A phenylalanine just past a glycine-proline pair marked the site on this target, the ubiquitin-like domain of DNA damage-inducible protein 1 from Kluyveromyces lactis. The binder was a nanobody, numbered here sequentially along its chain. All structures were modelled, and every effect on binding was a computational judgement of the modelled interface, never a measurement.

Target: MNITVTYEHSDDVLGPFELSEDMSLIDLFALIDFKEESQIIFHNMKQLDTKNTNITLKEAGLQNHDMLLIKPKNPAS

Starting nanobody: QVQLQESGGGLVQAGGSLRLSCAASGRIDSRYTMGWFRQAPGTEREFVAAIILSSGSTYYADSVKGRFTISIDKAKNTVYLQMNSLKPEDTAVYYCAAWGRTSSGILTLYWGQGTQVTVSS

Computed backbone of the complex, before any changes:
């Protein structure tokens, strides 16, 4: 599946990544450098559940051509 | 601040090999991921390969698995893409990229300027 990652307040687009739907969510987060302690990640305008990362991309509900949005939990001062 | 400079592109016959290099200047540390993307005329940029500097874990697009290998020389701050069994559909400008957090916690994404790879049939 093809996944693109964007960042709030940035014109930068990371991807697209062609990934196996059987990839684990934890491996995706490692690839895109998502840090749950300081960031929030959205899928289809909903916050993606990051409490269980043992699931696959398919089980997380990701689909081909989906875009993920990463926002900071706290804005930089 | 990080600047990325690709090299090693060129013209090669189908079935041939090339090795791309991406030299990083500035502060690249183990919290970054580095990788390669490519773009052919009239197409979207696509992911090729990545290596996570902290773990050494590698990721590949399905279209290049078994043919391309990404590696890092941390002492030289240089990432390599070894491309074997090249096909005409591998023809593209290849971009090096680095992404991750700096020590200040700012998310960053750096791009190189690109190197042309042309695979003739």

At the start, the nanobody's framework residues F37 and F47 lay against the target's F17, and the backbone of F47 hydrogen-bonded to that of the target's P16. CDR2 met the helix carrying the target's D27, A30 and L31, while CDR3 reached its Y7, D12, L14 and D33. Every mutation below was made in the nanobody, and the starting design was the first running best.

G100V/L107Y shifted predicted binding unfavorably. In CDR3, G100 had only grazed the target's D33, and L107 had rested on its Y7. The model could not place the variant reliably, so there were no new contacts to read. Both mutations added bulk, which may have crowded the loop.

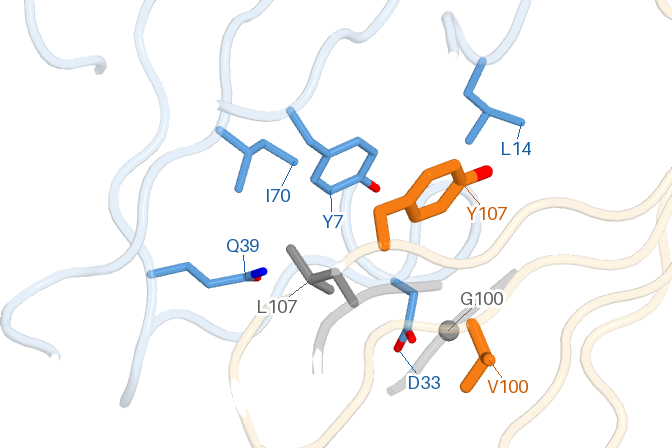
G100V and L107Y near the target's Y7, L14 and D33, with old side chains in gray, new ones in orange and target residues in blue. Throughout, dashed lines are the polar contacts of just the one model drawn; the text goes by what most predictions agree on, which may be fewer bonds.

The R31I/Y59W variant's affinity was estimated to be far lower than that of the running best. R31 in CDR1 had been at the fringe of the target's D33, while Y59 in CDR2 had covered its D27 and L31. No dependable complex emerged. Tryptophan may have been too large for the helix face, though the lost arginine could also have mattered.

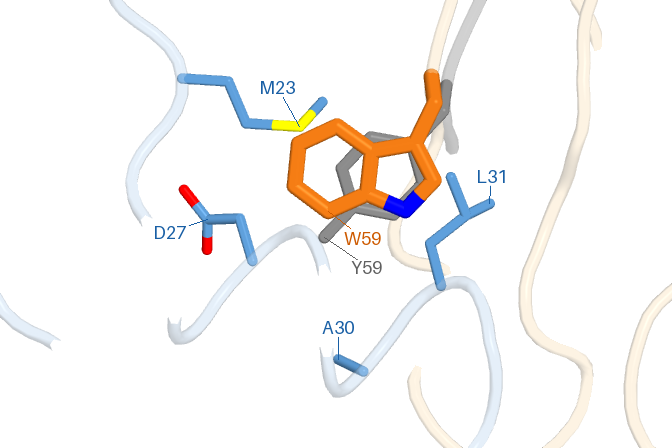
Y59W beside the target's M23, D27, A30 and L31.

Y59D/L109G was worth a look, because it severely impaired predicted binding. It removed the ring over the target's D27 and L31, along with the CDR3 leucine against its D12, and the binding mode became uncertain. Besides losing nonpolar surface, it put a negative charge near D27, a plausible source of repulsion.

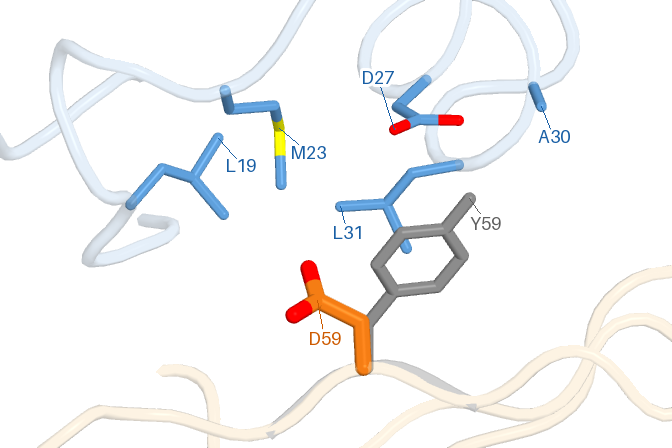
Y59D laid onto the earlier pose, near the target's D27, A30 and L31.

W99L/L107R moved predicted binding sharply in the wrong direction. W99 in CDR3 had packed against the target's L14 and F17 and hydrogen-bonded to the backbone of L31, and L107 had touched Y7. The variant found no convincing placement. Leucine has neither the broad ring nor the side-chain NH of tryptophan, which made W99L my main suspect.

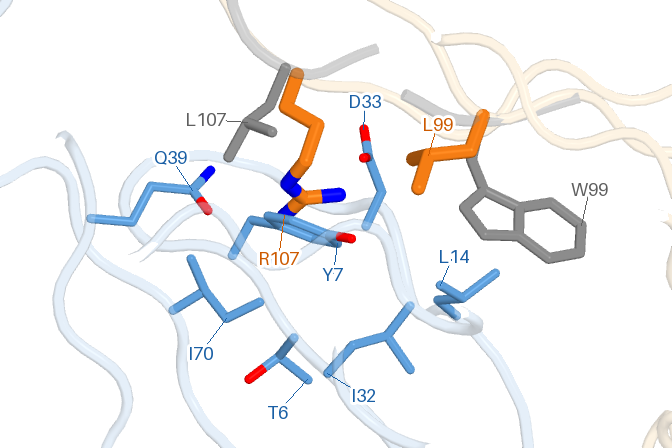
W99L and L107R laid onto the earlier pose, near the target's Y7, L14 and I32.

For A50S/G100N, estimated affinity fell far below that of the running best. A50 in CDR2 had only brushed the target's L31, as G100 had its D33, and the model settled on no trustworthy arrangement. Such faint contacts explained little, although both replacements of G100 had now appeared in losing variants.

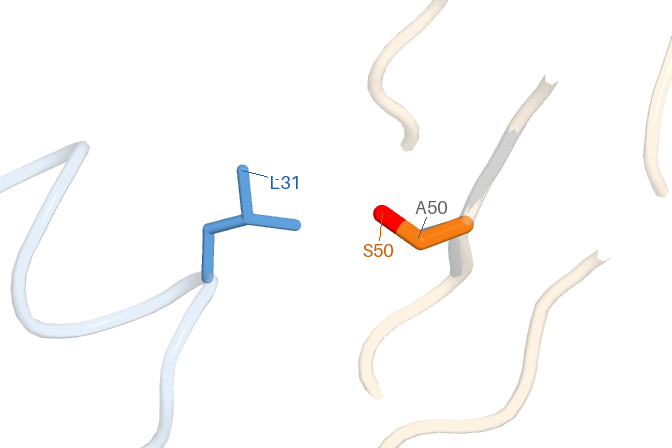
A50S laid onto the earlier pose, beside the target's L31.

Y59F/L107K was worth a look, because it improved predicted binding. F59 kept the contacts with the target's D27 and L31 and added M23, a nonpolar partner that suits a ring without a hydroxyl. K107 still lay against the target's Y7 and formed a salt bridge with D12, while the binder's L109 picked up L14. Either mutation could have helped, and both went into the new running best.

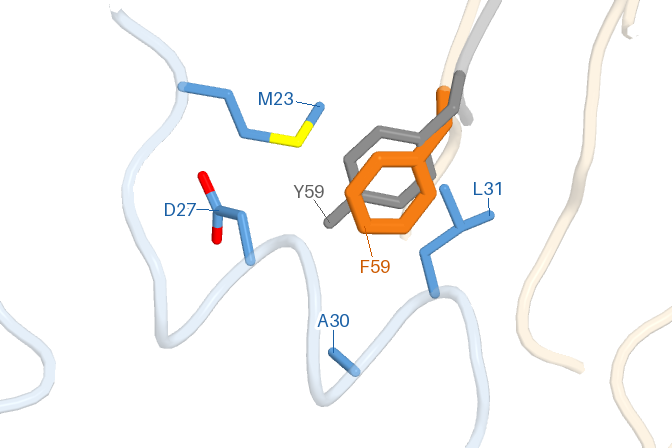
Y59F beside the target's M23, D27, A30 and L31.

Placed in the running best, I52L/T108L shifted predicted binding favorably. L52 in CDR2 sat on the target's A30 just as isoleucine had, and position 108 in CDR3 had no lasting target contact before or after. The framework's F37 gained the target's L14, but the mutated residues' own contacts did not explain the gain. Both mutations were carried forward.

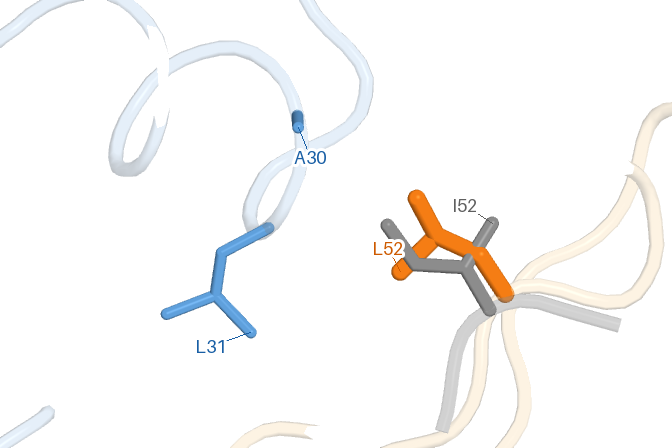
I52L next to the target's A30 and L31.

The G105S/K107G variant's affinity was estimated to be higher than that of the running best. In CDR3, G105 had offered only a backbone hydrogen bond to the target's Q39. S105 kept it, packed against S38 and Q39, and added a hydrogen bond to S38, a natural job for a small hydroxyl side chain. G107 nearly let go of the target's Y7, and F59 lost M23, but the binder's R101 gained Q39. I suspected that glycine helped the loop settle toward this polar patch. The variant became the running best.

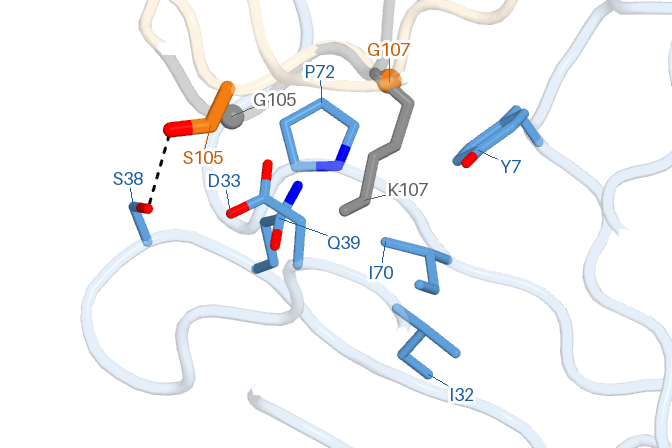
G105S and K107G near the target's Y7, S38 and Q39.

L52F/L109H was worth a look, because it badly impaired predicted binding. By then L52 only skimmed the target's A30, whereas L109 was nestled among Y7, D12, V13 and L14. The complex could no longer be modelled with confidence. A polar histidine probably suited that largely greasy patch poorly, though phenylalanine may also have crowded the helix.

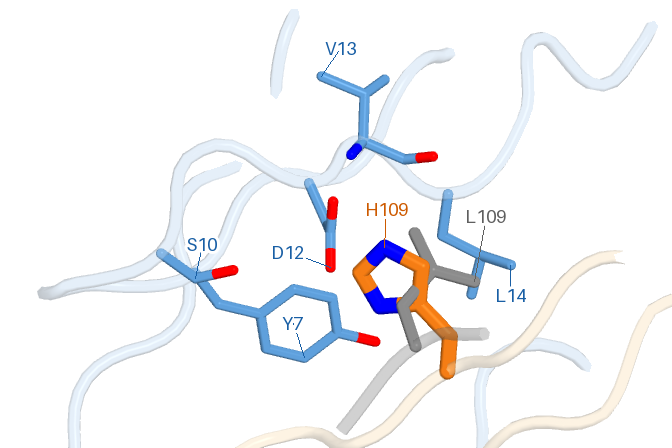
L109H among the target's Y7, D12, V13 and L14.

L52I/L108I moved predicted binding in a favorable direction. The restored I52 packed properly against the target's A30, position 108 stayed at the edge of Y7, and L109 lost its Y7 contact. Since swaps in both directions at 52 had accompanied gains, neither isomer could be called superior, and position 108 may have mattered through loop shape. This pair was kept in the running best.

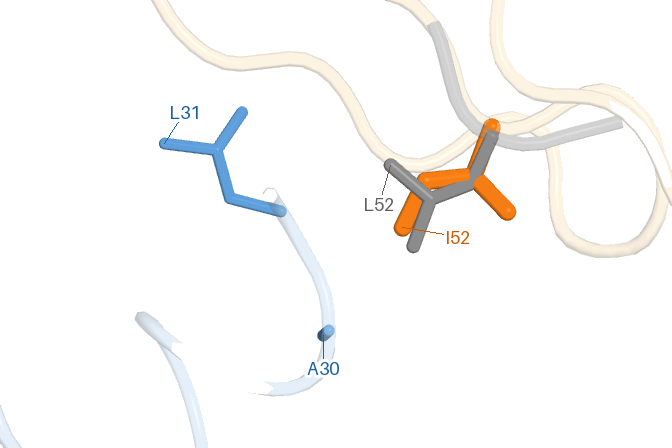
L52I next to the target's A30 and L31.

Estimated affinity for R101T/G107L was lower than that of the running best. R101 in CDR3 had lain along the target's D33, K35 and Q39, forming a salt bridge with D33 despite the like charge of K35. T101 hydrogen-bonded to all three instead, and L107 spread over the target's Y7, D12, V13 and L14. However, the pose shifted: F37 left the target's L14, W99 left I32, and the framework's R45 lost a hydrogen bond to the backbone of G15. The new contacts apparently did not repay those losses.

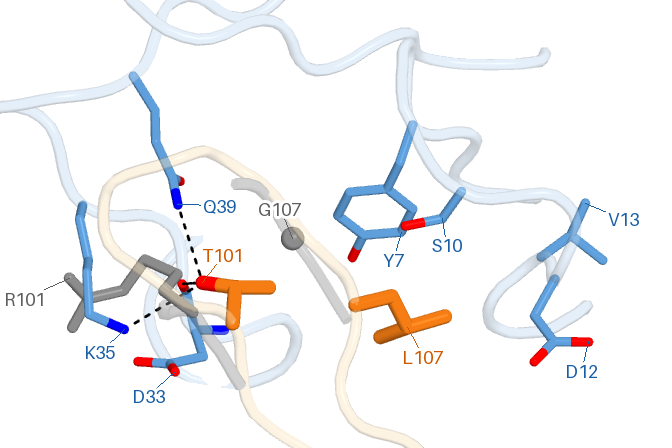
R101T and G107L near the target's Y7, D12, D33, K35 and Q39.

T33Y/F59W was worth a look, because it greatly weakened predicted binding. T33 in CDR1 had just reached the target's L31, and F59 had covered D27, A30 and L31. The model gave no firm placement. Both mutations enlarged side chains facing the same helix, so crowding seemed likely, in line with the earlier W59 variant.

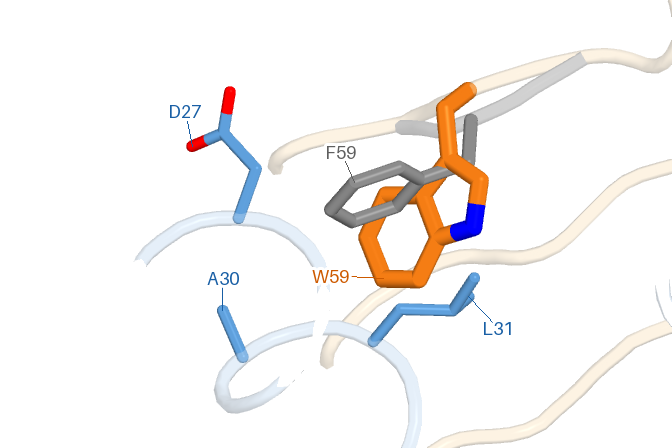
F59W laid onto the earlier pose, beside the target's D27, A30 and L31.

R101W/G107Y shifted predicted binding very unfavorably. W101 still touched and hydrogen-bonded to the target's D33 and Q39 and reached I70, but it could not form arginine's salt bridge. Y107 packed against the target's Y7, which glycine had barely reached. Meanwhile S105 came away from the target's S38, and R45 lost its bond to G15. The two rings seemed to gain packing at the expense of polar contacts.

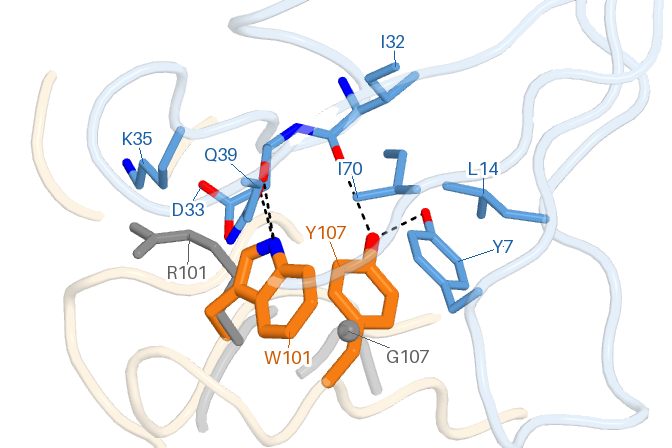
R101W and G107Y near the target's Y7, D33, Q39 and I70.

The W99I/L109N variant's affinity was estimated to be far below that of the running best. W99 had spanned the target's L14, F17 and I32 while bonding to the L31 backbone, and L109 had covered D12, V13 and L14. No reliable complex remained to inspect. A smaller residue at 99 and a polar one at 109 probably stripped nonpolar cover from L14.

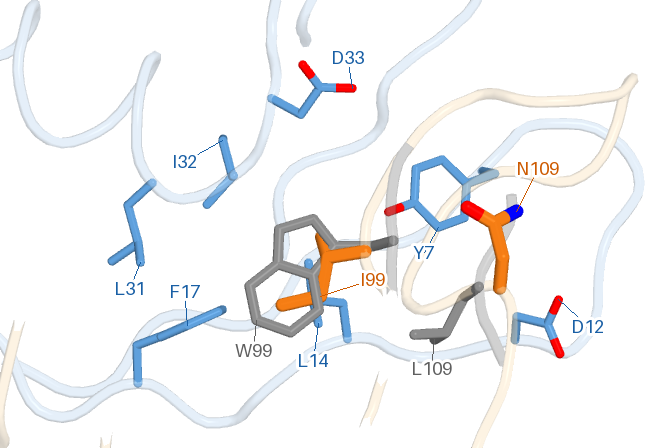
W99I and L109N laid onto the earlier pose, near the target's D12, L14, F17 and L31.

F59Y/G107N was worth a look, because it strongly impaired predicted binding. Y59 kept the target's D27 and L31 but lost A30. N107 made more contact than glycine had, packing on the target's Y7 and hydrogen-bonding to Q39, yet S105 lost its hydrogen bond to S38. These modest changes did not fully explain so large a drop.

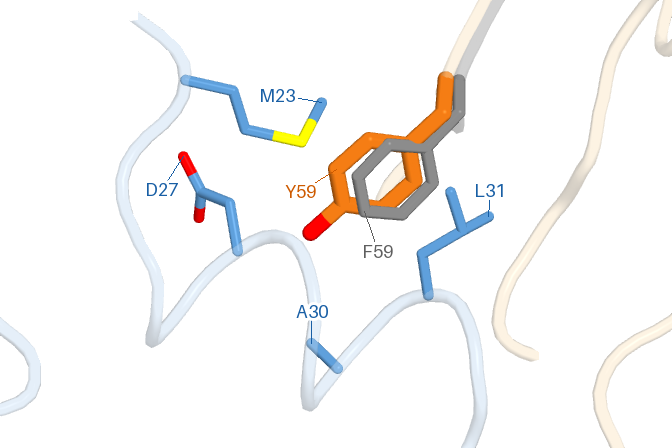
F59Y beside the target's M23, D27, A30 and L31.

In the running best, F59Y/S104G shifted predicted binding unfavorably. This time Y59 held the target's L31 and reached M23, but left D27 and A30. Position 104 in CDR3 merely traded a glancing contact with the target's P72 for one with S77, and R101 gained a backbone hydrogen bond to D33. Both returns to tyrosine had lost ground, suggesting that the helix face preferred a ring with no hydroxyl, though neither tested it alone.

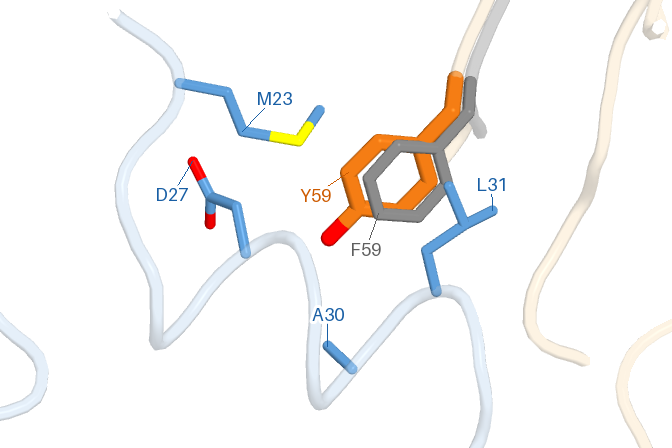
F59Y near the target's M23, D27, A30 and L31.

For W99M/G107L, affinity was estimated to be much lower than that of the running best. The contacts of W99 around the target's F17 and the light touch of G107 on Y7 and Q39 gave way to an uncertain binding mode. Methionine is nonpolar but cannot donate tryptophan's side-chain hydrogen bond, and like leucine and isoleucine it probably covered too little surface. G107L may have added to the loss.

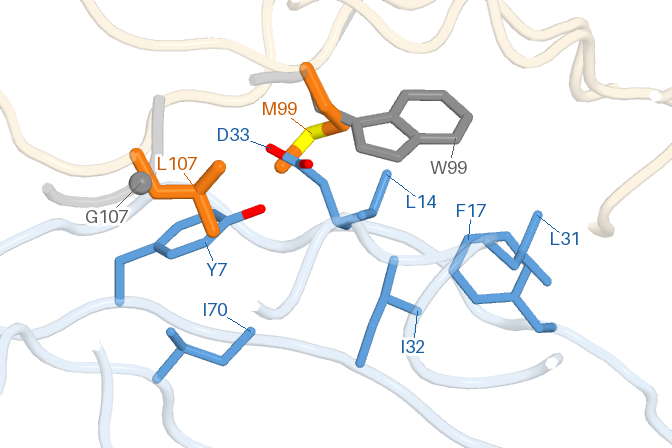
W99M and G107L laid onto the earlier pose, near the target's Y7, L14, F17 and L31.

The overall best was the design reached with L52I/L108I, which differed from the start by Y59F/G105S/L107G/T108I. Its interface was modelled with confidence, and it was predicted to bind far better than the starting nanobody.

Final nanobody: QVQLQESGGGLVQAGGSLRLSCAASGRIDSRYTMGWFRQAPGTEREFVAAIILSSGSTFYADSVKGRFTISIDKAKNTVYLQMNSLKPEDTAVYYCAAWGRTSSSIGILYWGQGTQVTVSS

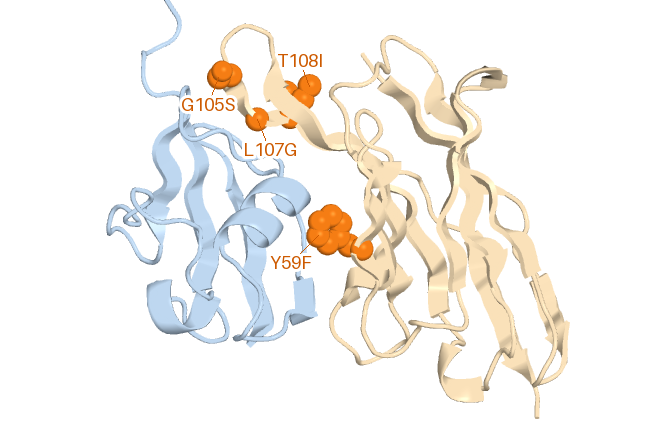
The final complex, with the target in pale blue, the binder in pale orange and the side chains that differ from the start as orange spheres.

Mutations always came in pairs, so preferences at single positions remained inferences. The predictions favored nonpolar cover for the target's L14 and F17, supplied by the binder's F37, F47, W99 and L109, with backbone hydrogen bonds from R45 to the target's G15 and from F47 to its P16. On the target's helix they favored phenylalanine at binder position 59 and isoleucine or leucine at 52. At the polar edge they favored arginine at 101 for the target's D33 and serine at 105 for its S38 and Q39. Glycine suited 107 once S105 was present, and aliphatic residues at 108 accompanied gains despite hardly touching the target.

The predictions argued against replacing W99 or G100, putting glycine or a polar residue at 109, and using tryptophan or aspartate at 59. They also disfavored new contacts at 101 and 107 that came at the cost of the existing packing and hydrogen bonds.